The target was an ANTAR domain-containing protein from Clostridia.

Target sequence: MVNIIVAFSSQKDGINIRNLLMRHGHNVVTVCTNGAAVSQAVDQMEGSDGIVVSGYKYQDMTYSDLLADLPDTWQMIVMASPGNLSHIFEYNVIKIPMPVKVYDLFTTLQAIETTIMRRRRKRREKPKERSSAERALLEHAKSLLMETKNMSEIEAHRYIQKCSMDNGTNMVETAQMVIEIYSQA

Starting binder: NLDAYKQVFLQAADDPEERIQFLLFFIYLKNPSLLTPEQREIAEKWYEENKDDIPDFAKELYQELRSQ

Predicted structure:
């Protein structure tokens, strides 16, 4: 089920859109009247994906200011007049002209939700493959240290951890650096 | 809406080969006569491999075009 945040400067408009979406089975998690509230709601759902159904501007910011603050896992729809939409050039914003045609809103939501669900499935597959590849990379780095520097496995692991901490790199980045250094020896 | 589907899919797709295959599928939905027979075959294969991840409105349109 895909999370939807509704964000309009008019609370009445936001509630009307929420009610329309919920009547058609969509999961509206909150209705916001300003950009700061949207950012806070997204931050409270750390690591999530979803859709922001937004007006053109709020009291505190425009859609563009909010878009710059959103994680790339959150897709923005802007519902506004054709005049306001003509000023939207961000290609990662989906535009829906007001007054809304219900068919256009719901086919647009269907397209976005299907793409989010596809990404979630591919992410589940990729983390498994990535984790295996990451383990193989780490094991390769440890093997090089054991062979070239006569370290035990425990010593090689602690060496990579220390390098990670000292350089501010994650373990995978650190293992790549170790491979590059010690493969040349 | 097909344009929204294209926009969102291409935003999420990083593989150049898949982007090309999807664009052929998108053109198929808009007007199959713009495609060569080889290009139509690529679009049709992509559909069969991905049909569980395609919006219902696009799947219905594809099936209607295919029956013509």
């Amino acid at each position: 089920m895909v999370n939807i945040i509704v964000a309009f400067s008019s609370q009445k408009d936001g509630i009307n859109i929420r009610n329309l979406l919920m009547r058609h089975g969509h999961n509206v998690v909150t209705v916001c009247t300003n950009g700061a509230a949207v950012s806070q709601a997204v931050d409270q759902m750390e690591g999530s994906d979803g859709i922001v159904v937004s007006g053109y501007k709020y009291q505190d910011m425009t859609y563009s200011d909010l878009l710059a603050d959103l994680p790339d896992t959150w897709q923005m729809i802007v519902m506004a007049s054709p005049g306001n939409l003509s000023h939207i050039f961000e290609y990662n914003v989906i535009k829906i002209p007001m007054p809304v045609k219900v068919y256009d809103l719901f086919t647009t939501l269907q397209a976005i939700e299907t793409t989010i669900m596809r990404r979630r499935r591919k992410r589940r597959e990729k983390p498994k493959e990535r984790s295996s590849a990451e383990r193989a990379l780490l094991e390769h780095a440890k093997s090089l240290l054991m062979e070239t520097k006569n370290m035990s496995e425990i010593e090689a692991h602690r060496y990579i951890q220390k390098c990670s901490m000292d350089n501010g790199t994650n373990m995978v980045e650190t293992a790549q650096m170790v491979i590059e250094i010690y493969s040349q020896a | 809406n097909l344009d929204a589907y294209k926009q969102v899919f291409l935003q999420a797709a990083d593989d150049p080969e898949e982007r090309i295959q999807f664009l052929l599928f998108f053109i198929y939905l808009k007007n199959p006569s713009l495609l060569t027979p080889e290009q139509r075959e690529i679009a049709e294969k992509w559909y069969e491999e991905n049909k569980d991840d395609i919006p219902d409105f696009a799947k219905e349109l594809y099936q209607e075009l295919r029956s013509q």

All structures and binding effects described here were predicted by computation, and none is an experimental finding.

Against the starting design, the binder mutations Y5F and N50Y were predicted to make a far poorer binder. Y5, in the first helix, had rested against target A111, and N50, in the third, had hydrogen-bonded to target R118. The variant could not be placed reliably on the target, and the effects of losing a hydroxyl and trading a small amide for a ring could not be separated.

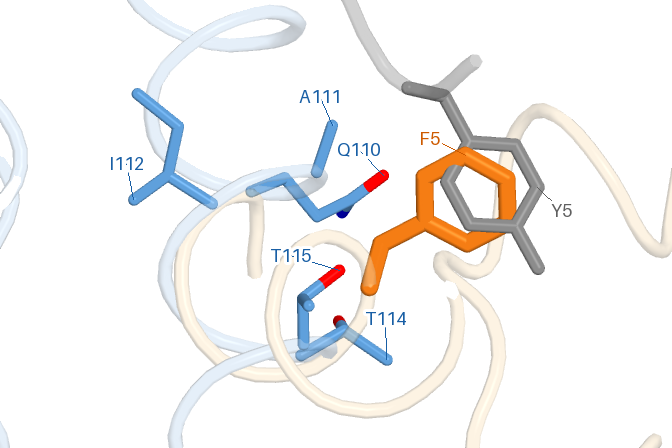
Y5F overlaid on the earlier pose near target A111 and T115, with the old side chain gray, the new one orange and target residues blue. Each close-up shows one of several predicted models, with close polar atoms joined by dashes; the text goes by what most predictions agree on, which may be fewer bonds.

With F9H and E18V applied, predicted binding was greatly reduced. Both original residues had engaged target R118, F9 by packing from the first helix and E18 through a salt bridge from the second. No dependable complex emerged, perhaps because histidine offered less nonpolar surface and valine no charge.

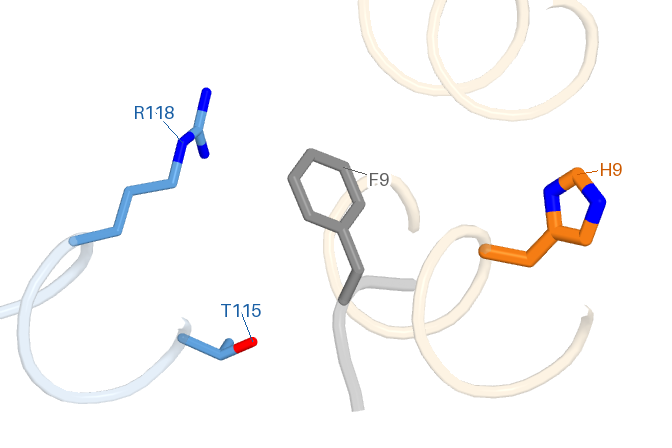
F9H overlaid on the earlier pose near target T115 and R118.

The pair Q7I and D53Q was computed to be roughly affinity-neutral. In the first helix, Q7 had hydrogen-bonded to the backbone of target Y91 and V93 and lain against I94, whereas isoleucine only grazed that region. In the loop before the last helix, Q53 kept contact with target R118 but lost the aspartate's salt bridge to R121. The pose shifted, which may have offset these losses. The starting design was retained.

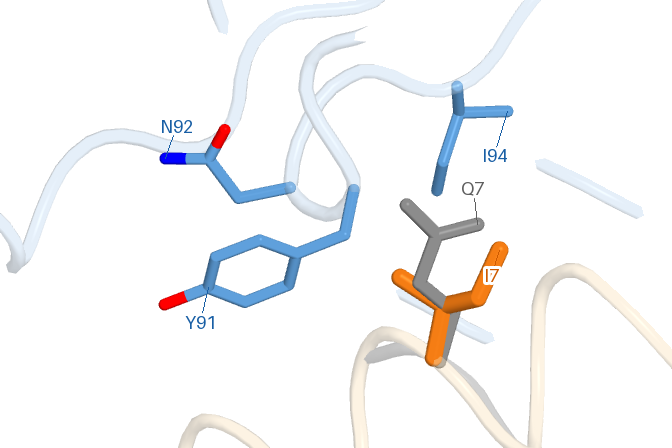
Q7I near target Y91, N92 and I94, with the old binder overlaid on the new pose.

The N50R, F57Y mutant was expected to bind far less avidly than the starting design. N50 had hydrogen-bonded to target R118, while F57, in the fourth helix, had covered target T107 and A111 and made a backbone hydrogen bond to Q110. The variant had no trustworthy placement. Repulsion between arginines or an awkward tyrosine hydroxyl could have been responsible.

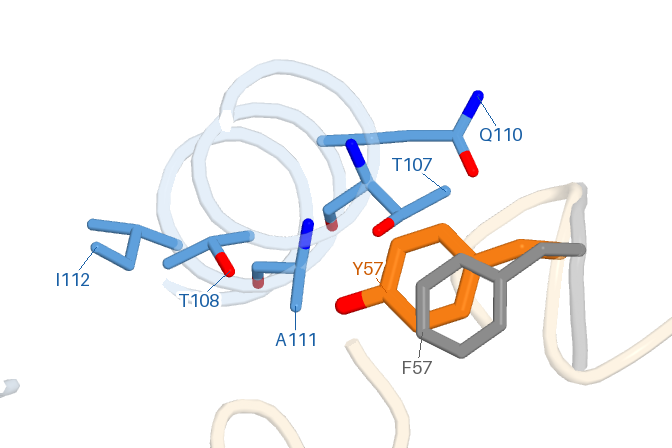
F57Y overlaid on the earlier pose near target T107, Q110 and A111.

Relative to the starting design, N1V was predicted to bind worse. At the binder's N-terminus, a backbone hydrogen bond to target T107 gave way to simple packing. Binder D56 gained contacts with target Q110, while F57 lost its hydrogen bond there. These mixed changes offered no clear explanation.

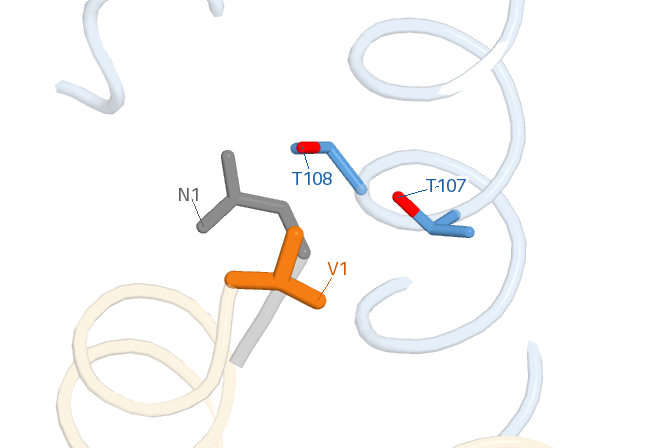
N1V near target T107 and T108.

Against the starting design, still the best so far, D53K with F57Y was predicted to leave a much poorer binder. The binding geometry became uncertain. Lysine reversed the charge that had paired with target R121, making repulsion plausible. However, F57Y again altered the ring beside target T107 and A111, so the charge reversal could not be blamed alone.

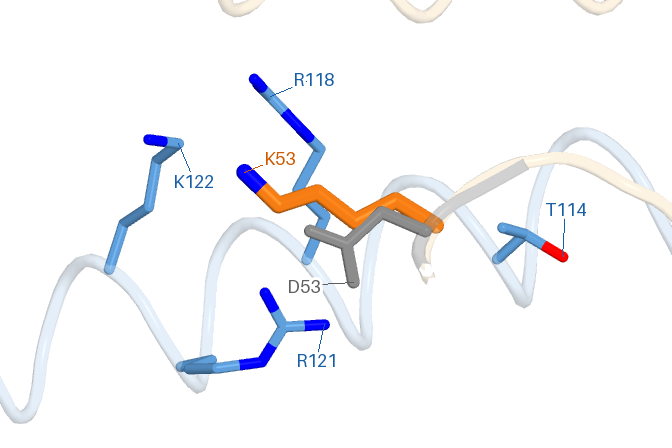
D53K overlaid on the earlier pose near target R118 and R121.

With A12L applied, modelled binding was enhanced. Alanine in the first helix had scarcely reached target T115, but leucine lay against T115, I116 and R119. Binder F9 also gained contact with T115, and D14 formed a salt bridge to target R123, although V8 lost contact with target I94 and F57 its bond to Q110. The larger nonpolar side chain probably filled unused space along the target helix. This variant became the best design so far.

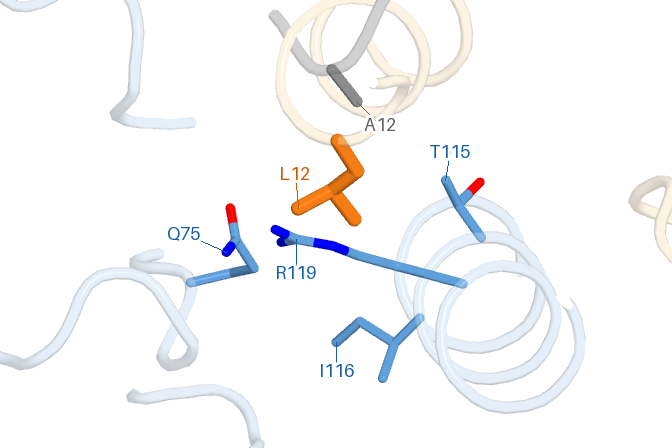
A12L near target T115, I116 and R119.

E18L was computed to be strongly affinity-reducing. It removed the carboxylate that had paired with target R118, and no reliable complex was found. Because this mutation stood alone, it suggested that a nonpolar side chain could not replace the acid, consistent with the earlier variant containing E18V.

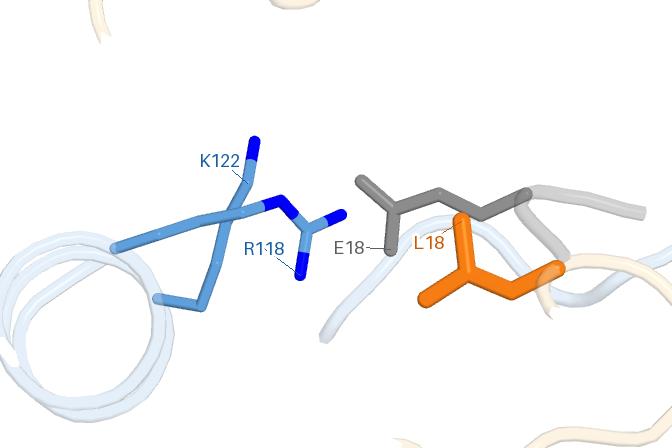
E18L near target R118 and K122.

The Y5F mutant, now without a second mutation, was expected to bind less avidly than the best design so far. Phenylalanine rested against target A111 just as tyrosine had. The hydroxyl apparently mattered, but the contacts did not reveal why.

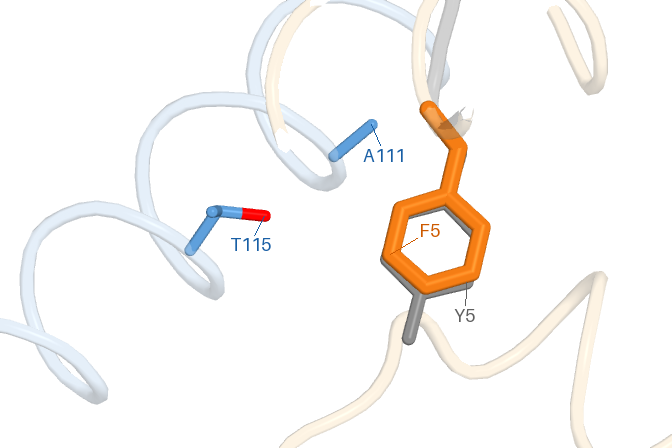
Y5F near target A111 and T115.

Relative to the best design so far, the combination of N1P, K6L and F26Y was predicted to bind better. Proline gave up N1's hydrogen bond to target T107 and only brushed that residue. Positions 6 and 26, in the first and second helices, made no lasting target contact before or after. The gains appeared in the third helix, where binder W46 and N50 settled against target R118 and N50 hydrogen-bonded to R121. The effect may have been indirect, and no single mutation could be credited. All three were carried forward.

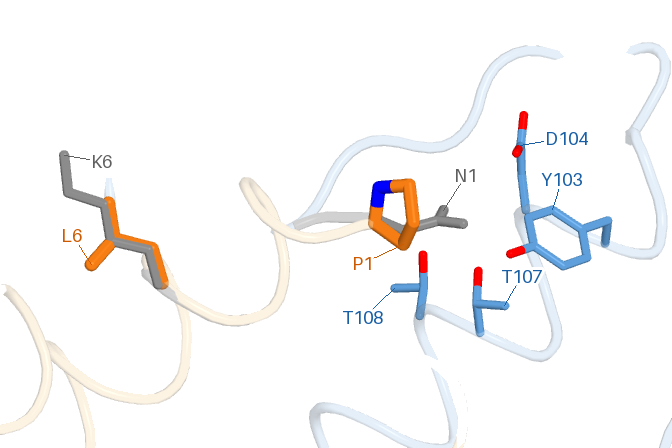
N1P and K6L, shown with target Y103, D104, T107 and T108.

Against that new best design, A4V with E18D was predicted to make a better binder. Alanine in the first helix had made only glancing contact with target I94 and T108, whereas valine sat against T108. The shorter acid at position 18 kept the salt bridge to target R118 but lost one that glutamate had by then formed with K122. Closer packing with the key charge preserved was a plausible explanation, though neither mutation was tried alone. Both were kept.

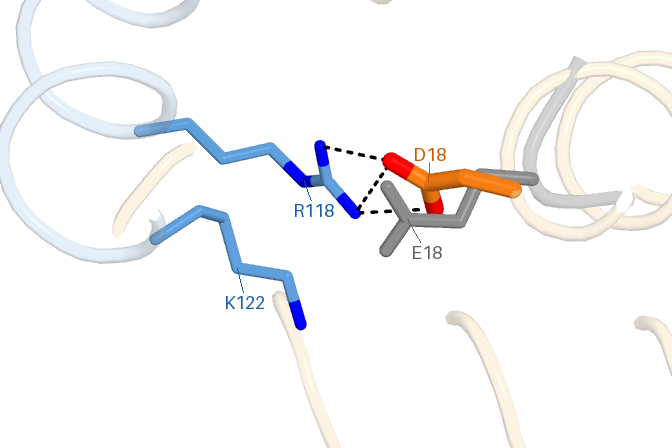
E18D near target R118 and K122.

With D56Y applied, predicted binding was essentially maintained. At the start of the fourth helix, tyrosine preserved the backbone hydrogen bond to target Q110 but lost the aspartate's other contacts with it. Binder F57 gained contact with Q110 and P1 with target T107, while Q7 lost its contact with target I94. These changes may have balanced out, and the mutation was not adopted.

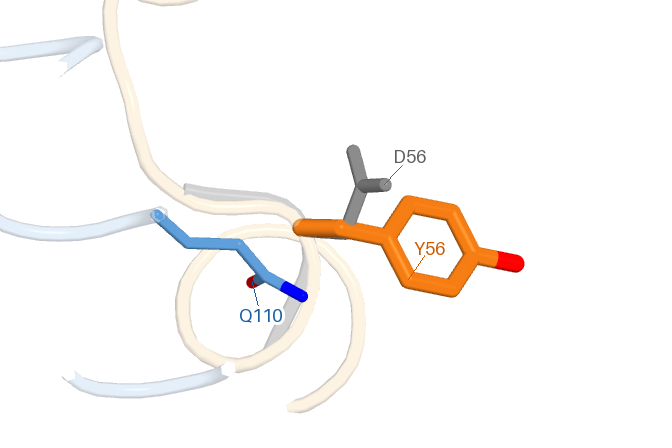
D56Y near target Q110, with the old binder overlaid on the new pose.

Together, D18Q, D53E and F57V were computed to be strongly affinity-reducing. Q18 offered target R118 a hydrogen bond in place of a salt bridge, and V57 hardly reached target T107, against which phenylalanine had lain. E53 kept the salt bridge to target R121 and extended to M117. Binder D14 gained a salt bridge to target R119, while P55 lost contact with T114. The missing charge and the missing ring were the likelier causes, although neither was isolated.

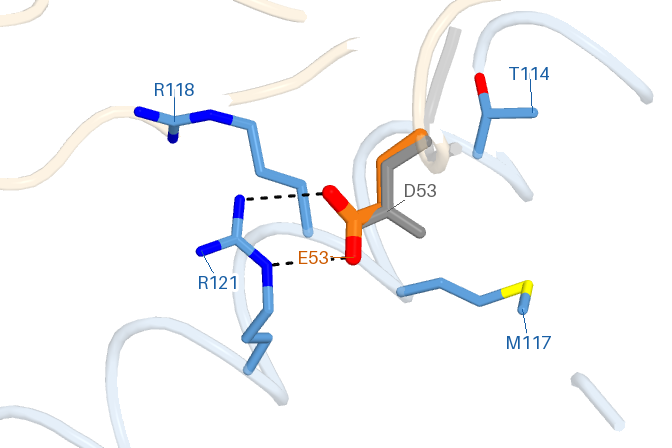
D53E near target M117, R118 and R121.

The Q11Y, D53E mutant was expected to bind about as avidly as the best design so far, which it did not replace. In the first helix, tyrosine exchanged glutamine's hydrogen bond to the backbone of target Y91 for one to N92 and added contact with Q75. E53 again paired with target R121. Binder D14 gained a salt bridge to target R123, but W46, N50 and P55 each lost a contact. The even result suggested that D53E alone had not caused the preceding decline.

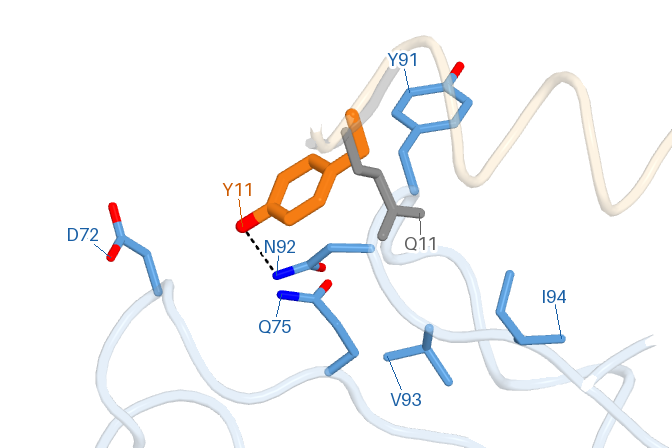
Q11Y near target Q75, Y91 and N92.

Relative to the best design so far, F9W, D56G and F57K together were predicted to bind far worse. They enlarged the ring beside target R118, removed the side chain beside Q110 and replaced the ring against T107 with a charged chain. The model could not settle on a bound arrangement. Crowding, added flexibility or lost packing might each have contributed.

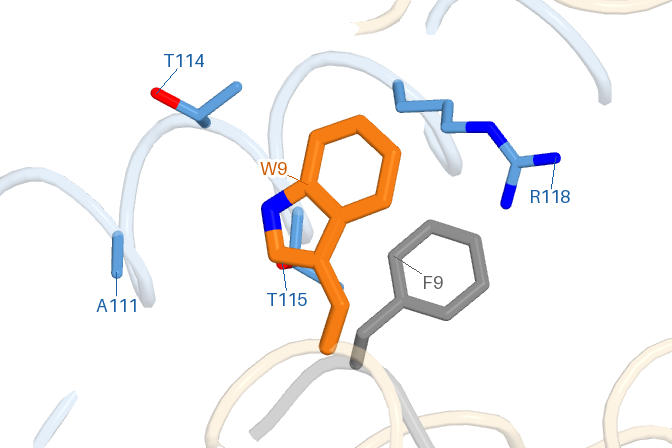
F9W near target T114, T115 and R118.

The best design overall carried N1P, A4V, K6L, A12L, E18D and F26Y. It had a confidently modelled interface and was predicted to bind far better than the starting design.

Final binder: PLDVYLQVFLQLADDPEDRIQFLLFYIYLKNPSLLTPEQREIAEKWYEENKDDIPDFAKELYQELRSQ

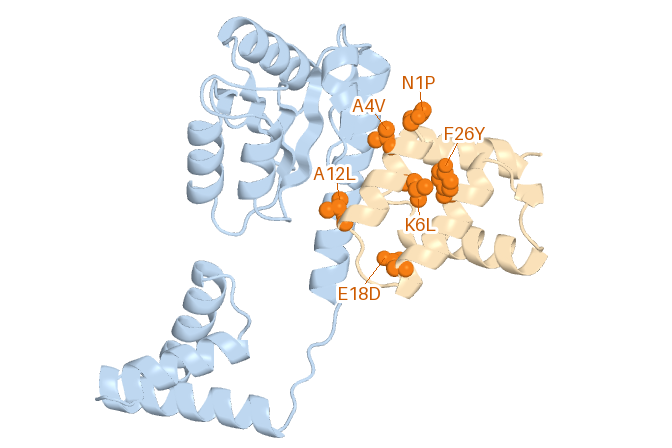
The final complex, with the target pale blue, the binder pale orange and the side chains that differ from the start as orange spheres.

The predictions favored a binder that surrounded target R118 with an acid at position 18, packing from F9 and W46, and a hydrogen bond from N50. They also favored nonpolar coverage of the same target helix, with V4 against T108, V8 against I112 and T115, and especially leucine rather than alanine at position 12, beside T115. Tyrosine was preferred to phenylalanine at position 5, next to target A111. Binder P55 and F57 covered the stretch from target T107 to T114.

Binder positions 7 and 11, facing target Y91 to I94, and position 56, facing Q110, appeared more tolerant. Position 53, opposite target R121, accepted glutamate or glutamine in variants that carried a second mutation. The predictions argued most clearly against removing the acid at position 18. They also disfavored every variant that replaced F9, N50 or F57 or put lysine at position 53, although those mutations were only ever tried in combinations.